# Tuning a nanobody against a PRELI/MSF1 domain

The surface this nanobody covers, on a PRELI/MSF1 domain-containing protein from a flowering plant (Magnoliopsida), has two parts: an exposed strand near the N-terminus and a neighboring helix. Every structure and outcome here is computed, and none rests on a binding measurement.

Target: MVRAYSQEHTYKHPWERVTSASWRKFADPENKRILSHILEVDTLNHKLDSISGRLYTTRAITIHAPGPWFLRKIIRQDICHCVESTVVDAQSRSMQLSTRNISLEKYIEVEEKIRYDPHPDNPKLWTVCKQETSIRIKPLSALASMAEKIEQKCVDKFQANSAKGREVMERMCKYLEAESRGISA

Starting nanobody: QVQLVESGGGLVQAGGSLRLSCAASGADFDDLSMTWFRQAPGKEREFVAAVSKNGDTITYLPSVKGRFTISRDNAKNTVYLQMSSLKPEDTAVYYCGGSEDGLWPSSSSYPYWGQGTQVTVSS

Backbone model:
């Protein structure tokens, strides 16, 4: 089995605010400093299904992700390319994101699924974020003999970057809260 | 100076429930992220669950998600693991750990550990 983890985080903000924050998080200059590992975010497709009201978005994300020193003789790569697919359903108040690497896919598969839903304990005012992350080293790749070590390094990096992402989202939610009340943060 | 003491382990039939407790002593519990790991005979320690210091971020091993719930009571300096729908595969020594640095699924990220409590699930 590969390394996999589920994580939940409670935002004490309404679903509409959290989803707006998720949409805007890459545009803010301070957030760009916090998320310095994200080099480029390009929207590839953006489609509203007028019948269902669902919004489908595909983004290409370019990440600075230098490998550990022991892999640099095998893989000379500082850049990872990922695709993020997003479905927002404003009627059911659900947002789902799926991110997967498209570089190095012959060696490693990293998948992250995130969903934002109204929190069951306080659906009008709170949002729960559920995240599932999986990392798989391909069995016939040159990396297979070091799979556990590589998986652990990837997990550590994903955990650190997840913490930065939550920080950015909390900052954006606070800013949007102040904006809606007519108070500049 | 942080000391962690687990309790609540025992023998239970498959499908049953147990609640593990981990009592912390020391002034720093409010600054600790808390975790549960488990170790079956002949296996390495396996991450089970973690909770942030203020309770707003929780991480689970997928095989226990939906069956186990981690929670904390900072007033009692205690972290809990509520286990339900137990399976024979859950049989292990369960260890409580703590760290100032957040929610890492690696055992090396936690400097503080308890002695463990045995959970045995019979079929």
């Amino acid at each position: 089995m590969v390394r996999a983890y589920s994580q939940e985080h409670t935002y004490k903000h309404p679903w509409e605010r959290v989803t707006s924050a998720s949409w805007r998080k890459f545009a803010d200059p301070e957030n760009k400093r916090i998320l310095s590992h994200i080099l480029e975010v390009d929207t590839l497709n953006h489609k509203l299904d007028s019948i269902s009201g669902r919004l489908y978005t595909t983004r290409a994300i370019t990440i600075h992700a230098p490998g550990p020193w022991f892999l640099r003789k095998i893989i000379r790569q500082d850049i990872c390319h990922c695709v993020e697919s997003t479905v927002v359903d404003a009627q059911s108040r659900s947002m789902q994101l799926s991110t997967r690497n498209i570089s190095l896919e012959k060696y490693i598969e990293v998948e992250e699924k995130i969903r934002y839903d109204p929190h069951p304990d306080n659906p009008k005012l709170w949002t729960v974020c559920k995240q599932e992350t999986s990392i798989r080293i391909k069995p016939l790749s040159a990396l297979a003999s070091m799979a556990e070590k590589i998986e652990q390094k990837c997990v550590d990096k994903f955990q650190a970057n997840s913490a930065k992402g939550r920080e950015v989202m909390e900052r954006m939610c606070k800013y949007l809260e102040a904006e809606s009340r007519g108070i500049s943060a | 100076q942080v000391q962690l003491v687990e309790s609540g382990g025992g023998l239970v039939q498959a499908g049953g429930s147990l609640r593990l407790s981990c009592a912390a002593s020391g002034a720093d519990f409010d600054d600790l992220s808390m975790t549960w790991f488990r170790q079956a005979p002949g296996k390495e320690r396996e991450f089970v669950a973690a909770v942030s210091k203020n309770g707003d971020t929780i991480t689970y091993l997928p095989s226990v998600k939906g069956r186990f719930t981690i929670s904390r009571d900072n007033a009692k300096n205690t972290v809990y693991l509520q286990m339900s729908s137990l399976k024979p595969e859950d049989t292990a020594v369960y260890y409580c750990g703590g760290s100032e640095d957040g929610l890492w699924p690696s055992s090396s990220s936690y400097p503080y550990w308890g002695q463990g409590t045995q959970v045995t699930v019979s079929s």

Numbering runs sequentially along each chain, without an antibody scheme. At the start, the binder's Asp56, Ile58 and Tyr60 pair backbone to backbone with the target's Thr10, Glu8 and Ser6, laying CDR2 and the adjoining framework along the strand. In CDR3, Trp104 and Pro105 rest against the target helix at Gln159. Each mutant is made from, and compared with, the current lead, the best design so far. All substitutions are in the binder.

## 1. Ile58Thr

Predicted affinity decreases with Ile58Thr. In the starting design this CDR2 residue holds the target's Glu8 through the backbone alone, a bond threonine could also make. Yet the mutant has no reliable docked structure, a result that contact does not explain.

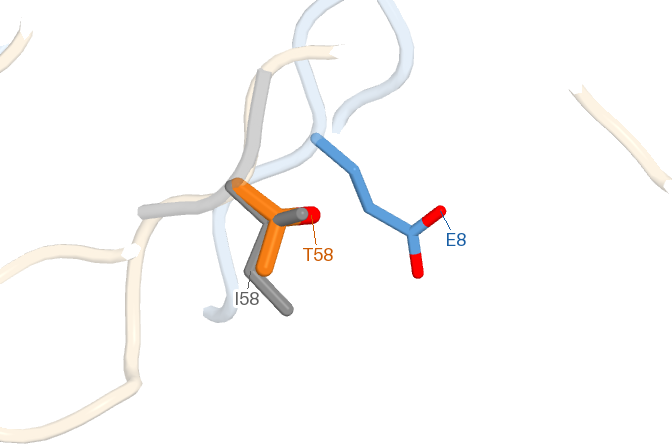
Ile58Thr beside the target's Glu8, with the old side chain gray, the new one orange and target residues blue. Only one of the repeated predictions is pictured each time, with dashes for its possible hydrogen bonds; the text counts only contacts that most of the models share.

## 2. Asp56Glu + Ser106Arg

Asp56Glu + Ser106Arg is a far poorer predicted binder and cannot be placed with confidence. Asp56 lies against the target's His9, near the like-charged Glu170, and glutamate keeps that charge. Arginine adds bulk in CDR3, where Ser106 only grazes the target's Gln152 and Asp156. Either change could be responsible.

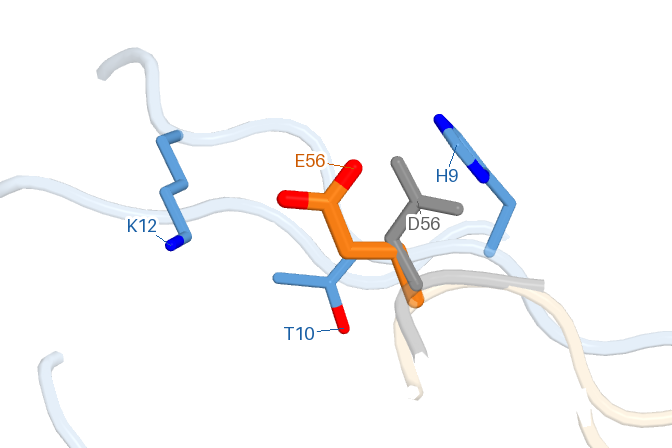
Asp56Glu near the target's His9, Thr10 and Lys12.

## 3. Asp56Tyr + Ile58Tyr

The double mutant Asp56Tyr + Ile58Tyr is predicted to bind worse. Both original residues pair with the target strand, at Thr10 and Glu8. Two large rings might disturb that pairing, but the binding mode is too uncertain to tell.

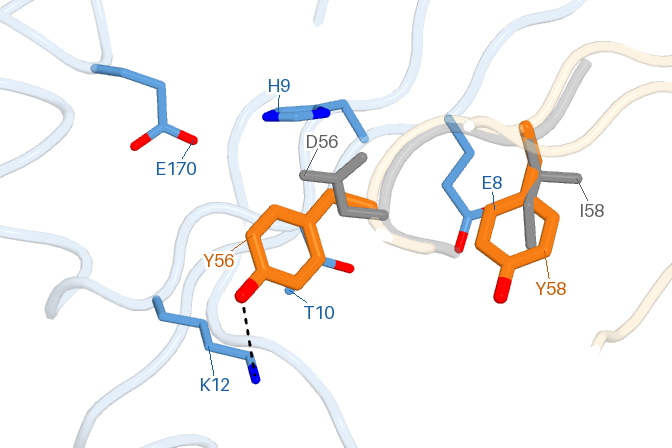
Asp56Tyr + Ile58Tyr along the target's Glu8, His9 and Thr10.

## 4. Ser106Val

Ser106Val is computed to be strongly unfavorable, and no dependable pose emerges. Serine's faint contact with the target's Gln152 and Asp156 hardly accounts for so large a loss. Branching close to the backbone may not suit this point in the loop.

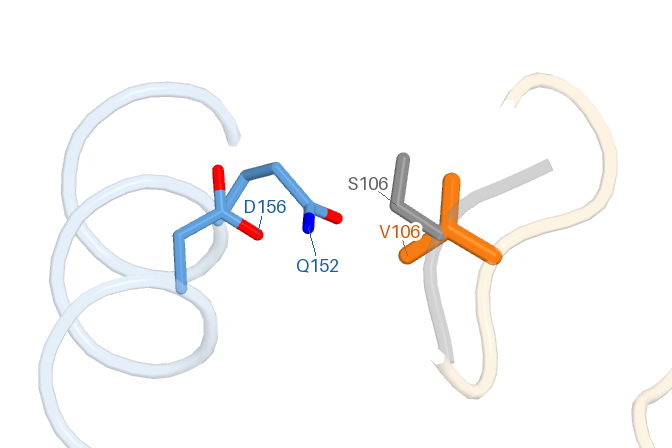
Ser106Val facing the target's Gln152 and Asp156.

## 5. Thr57Lys

With Thr57Lys, predicted affinity decreases sharply. Thr57 in CDR2 sits against the target's Gln7 and hydrogen-bonds to His9, whereas the mutant finds no convincing placement. A long, charged side chain probably fits poorly in a spot that suits a short hydroxyl-bearing one.

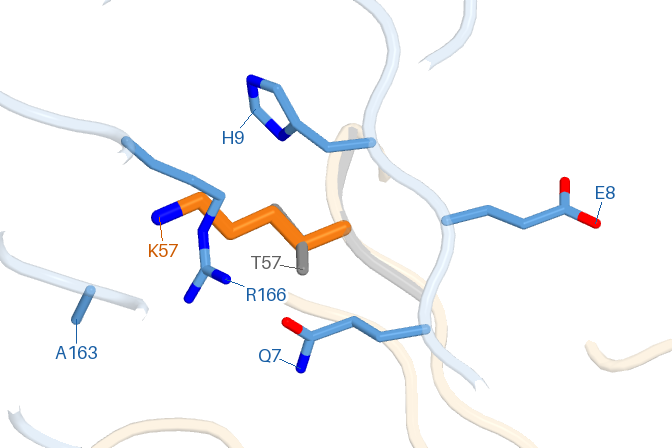
Thr57Lys laid onto the earlier design's pose, among the target's Gln7, His9 and Arg166.

## 6. Asp56Leu

Asp56Leu is a better predicted binder and becomes the current lead. Leucine keeps the backbone hydrogen bonds to the target's His9 and Thr10, while its packing shifts from His9 to Thr10. It also removes the negative charge near the target's Glu170. Less repulsion and a good fit against Thr10 plausibly both help.

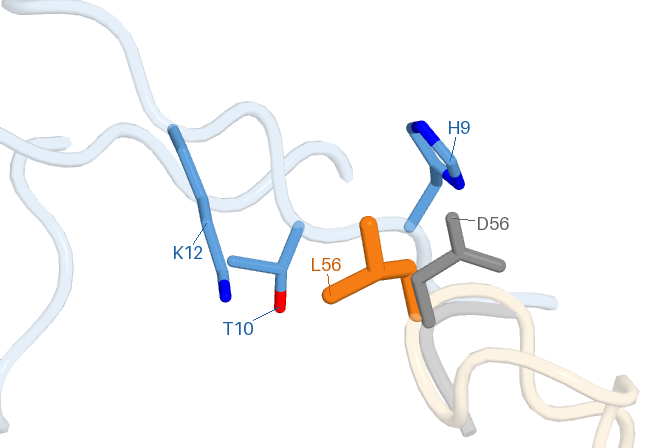
Asp56Leu beside the target's His9, Thr10 and Lys12.

## 7. Trp104Ser + Ser106Asn

Predicted affinity increases with Trp104Ser + Ser106Asn, and both are carried forward. In the Leu56 design, Trp104 merely brushes the target's Asp156, so there is little contact to lose, and serine touches the helix only lightly too. Asn106 hydrogen-bonds to the target's Arg3 and Asp156, where Ser106 had no lasting partner, and the binder's Pro105 settles against Val155. The new bonds may help, though neither substitution is tested alone.

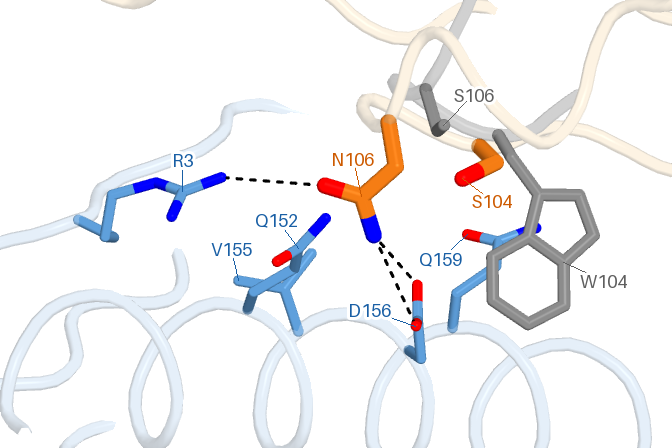
Trp104Ser + Ser106Asn near the target's Arg3, Val155, Asp156 and Gln159.

## 8. Asn106Leu + Ser109Lys

Asn106Leu + Ser109Lys is computed to be favorable and takes over as the current lead. Leucine trades asparagine's hydrogen bonds for packing against the target's Val155 and Asp156, while the binder's Pro105 loses touch with Val155. Further along CDR3, Lys109 forms a salt bridge with Asp156, where serine made no stable contact. The pair appears to divide the work, one covering the helix and the other matching its charge.

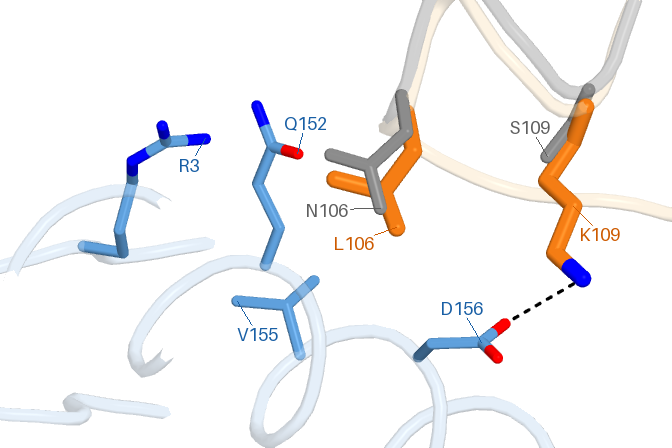
Asn106Leu + Ser109Lys by the target's Gln152, Val155 and Asp156.

## 9. Thr59Ala + Lys109Tyr

Thr59Ala + Lys109Tyr is predicted to bind much worse, with no trustworthy model of the complex. Alanine lacks the hydroxyl Thr59 offers to the target's Gln7, and tyrosine cannot form Lys109's salt bridge with Asp156. Strand and helix contacts are probably weakened together, so the blame cannot be divided.

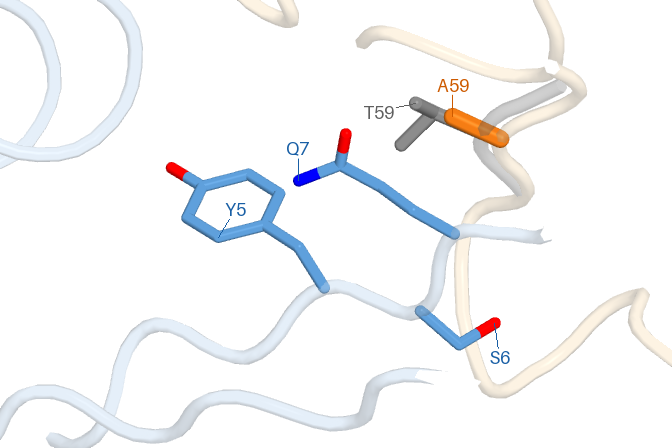
Thr59Ala next to the target's Tyr5, Ser6 and Gln7.

## 10. Pro105Val

Pro105Val increases predicted affinity and is kept. Like proline, valine lies against the target's Tyr5 and Gln159, spanning strand and helix. It adds a backbone hydrogen bond to Gln159, and the binder's Ser104 now bonds to that residue too, although framework Phe47 loses contact with Tyr5. Replacing proline frees a backbone NH and relaxes the loop, which may allow both new bonds.

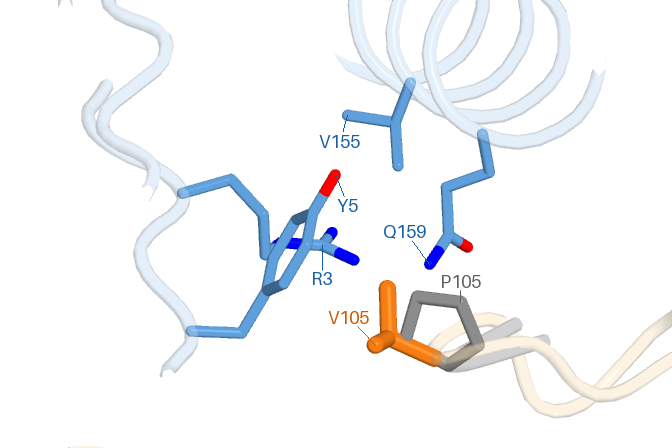
Pro105Val near the target's Tyr5, Val155 and Gln159.

## 11. Leu106Ser

The reversion Leu106Ser is a poorer predicted binder. Serine hydrogen-bonds to the target's Gln152 and Asp156, but gives up leucine's packing across those residues and Val155. The binder's Phe47 regains the target's Tyr5 while Thr59 loses it, and Ser104 and Val105 lose their hydrogen bonds to Gln159. Leucine seems to help seat the whole loop.

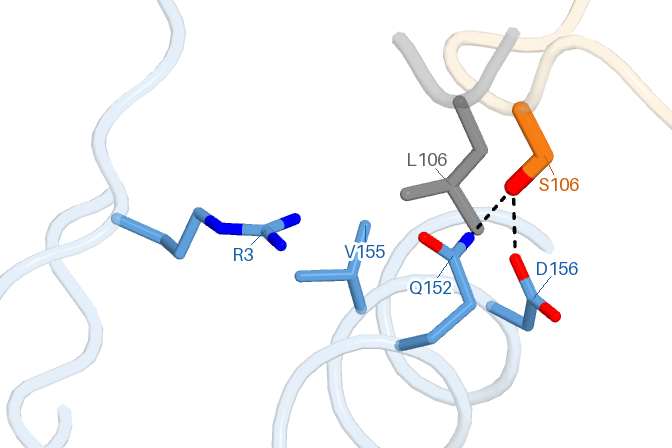
Leu106Ser against the target's Gln152, Val155 and Asp156.

## 12. Ile58Ser

Ile58Ser leaves predicted affinity essentially unchanged, so the current lead keeps isoleucine. The backbone pairing with the target's Glu8 survives, suggesting that this side chain contributes little here. Why threonine fared worse in the starting design remains unclear.

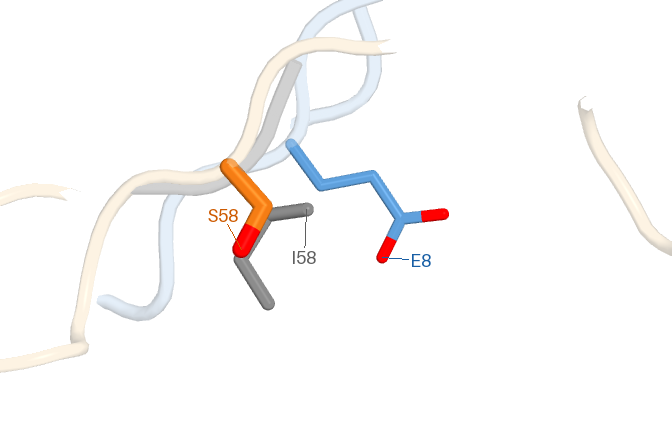
Ile58Ser opposite the target's Glu8.

## 13. Thr57Ile + Thr59Ser

A large decrease in predicted affinity follows Thr57Ile + Thr59Ser, and the docking becomes uncertain. In the current lead, Thr57 bonds to the target's His9 and contacts Gln7 and Arg166, while Thr59 bonds to Gln7 and leans on Tyr5. Isoleucine removes one threonine's hydroxyl, and serine removes the other's methyl group. Either loss could matter.

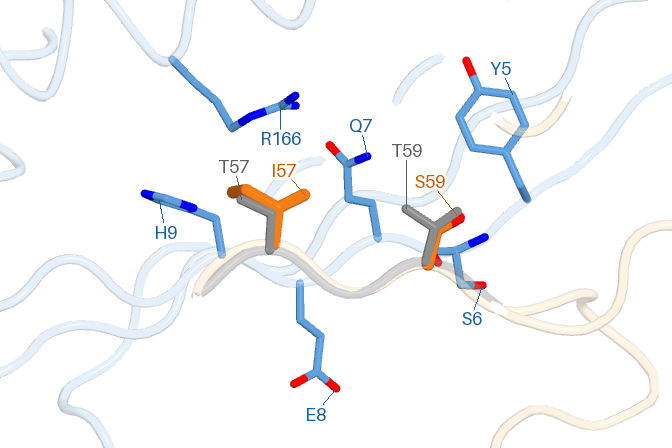
Thr57Ile + Thr59Ser laid onto the earlier design's pose, along the target's Tyr5, Gln7, His9 and Arg166.

## 14. Lys109Thr

Lys109Thr is predicted to bind far worse. Lysine both lies against the target's Asp156 and pairs with its charge, whereas short, neutral threonine makes no persistent contact. This single substitution shows how much Lys109 matters in the model, most likely through the salt bridge.

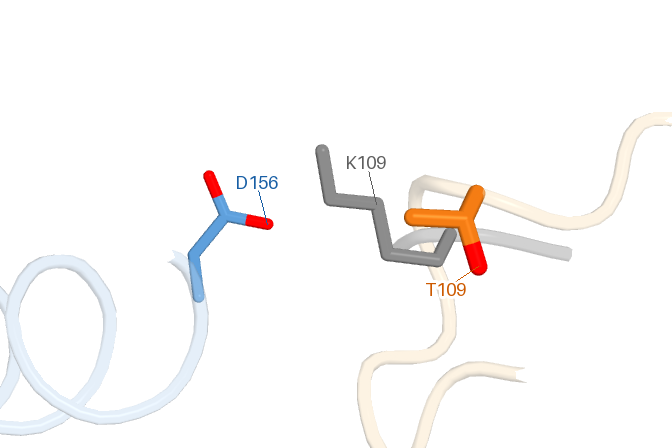
Lys109Thr across from the target's Asp156.

## 15. Asp28Thr + Leu106Ser

The combination Asp28Thr + Leu106Ser is computed to be unfavorable. Position 28, in CDR1, has no regular target contact with either side chain. Ser106 again swaps packing for hydrogen bonds to the target's Gln152 and Asp156. The bonds from Ser104 and Val105 to Gln159 disappear, as does the Lys109 salt bridge. Since Leu106Ser alone also lowers predicted affinity, it is the likelier cause.

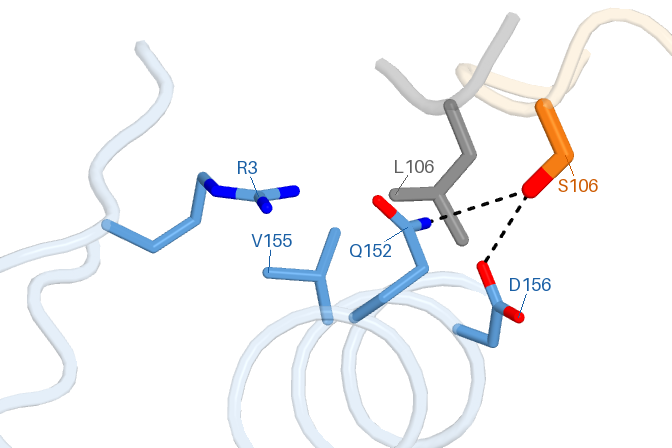
Leu106Ser with the target's Gln152, Val155 and Asp156.

## 16. Leu56Tyr

Predicted affinity decreases with Leu56Tyr. The backbone bonds to the target's His9 and Thr10 remain, but the side chain leaves Thr10 to lie against Lys12 and hydrogen-bond to it. Contact with that flexible loop residue seems to be worth less than leucine's fit on the strand.

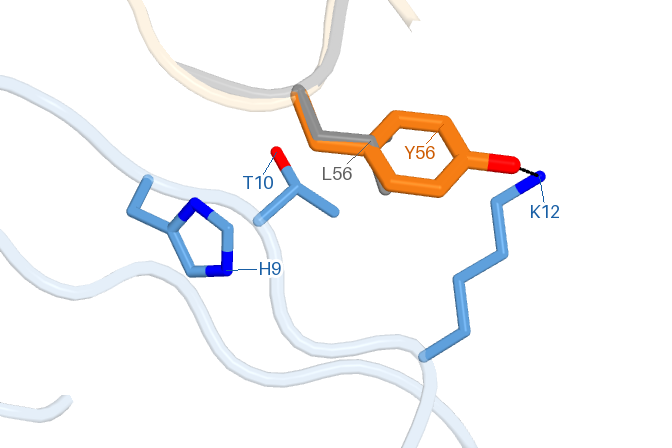
Leu56Tyr near the target's His9, Thr10 and Lys12.

## 17. Leu56Ile + Lys109Arg

Leu56Ile + Lys109Arg makes a poorer predicted binder. Isoleucine keeps the backbone pairing with the target's Thr10, but packs against His9 instead and loses the backbone bond to it. Arginine retains the salt bridge to Asp156 without lysine's packing. The binder's Thr59 gains packing with the target's Gln7, and Thr57 loses Arg166. Both substitutions are conservative and both alter contacts, so neither can be singled out.

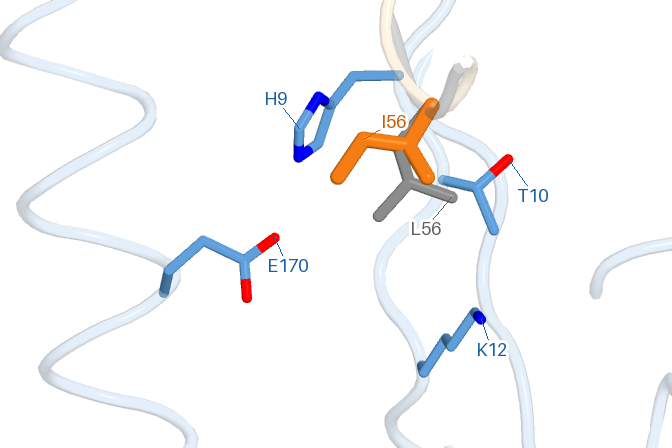
Leu56Ile beside the target's His9, Thr10 and Glu170.

## The best design

The best design is mutant 10, which carries Asp56Leu + Trp104Ser + Pro105Val + Ser106Leu + Ser109Lys relative to the start. It is predicted to bind far better than the starting nanobody, and its interface is modelled with confidence.

Final nanobody: QVQLVESGGGLVQAGGSLRLSCAASGADFDDLSMTWFRQAPGKEREFVAAVSKNGLTITYLPSVKGRFTISRDNAKNTVYLQMSSLKPEDTAVYYCGGSEDGLSVLSSKYPYWGQGTQVTVSS

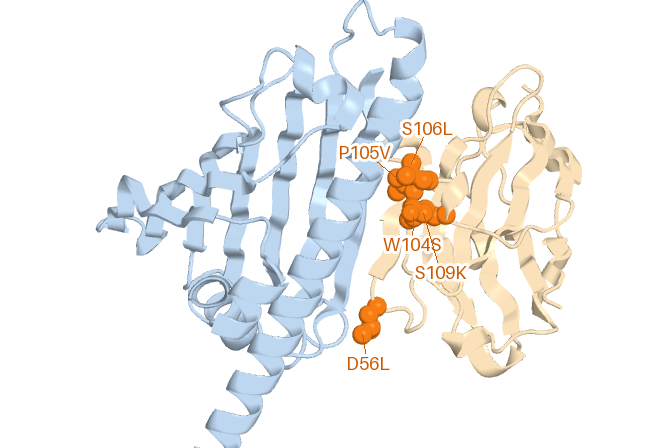
The whole final complex, with the target pale blue, the binder pale orange and the side chains that differ from the start as orange spheres.

## What this target wants from a binder

Along the strand, the predictions favor backbone pairing from binder positions 56, 58 and 60 to the target's Thr10, Glu8 and Ser6. Position 56 does best with leucine, which covers Thr10 and brings no negative charge toward Glu170. Threonines at 57 and 59 supply hydrogen bonds and close packing, and every mutant that replaces either is a much poorer predicted binder, although 59 is never changed alone. Position 58 accepts isoleucine or serine in the improved design.

On the helix, the predictions favor a CDR3 with serine at 104 and valine at 105, both bonded to the target's Gln159, leucine at 106 across Gln152, Val155 and Asp156, and lysine at 109 paired with Asp156.

They argue against lysine at 57, tyrosine in place of Leu56, serine in place of Leu106 and loss of the positive charge at 109. Threonine at 58 and valine at 106 are also disfavored, at least in the starting design. Above all, they discourage trading a well-packed leucine for extra hydrogen bonds, an exchange that lowers predicted affinity at both 56 and 106.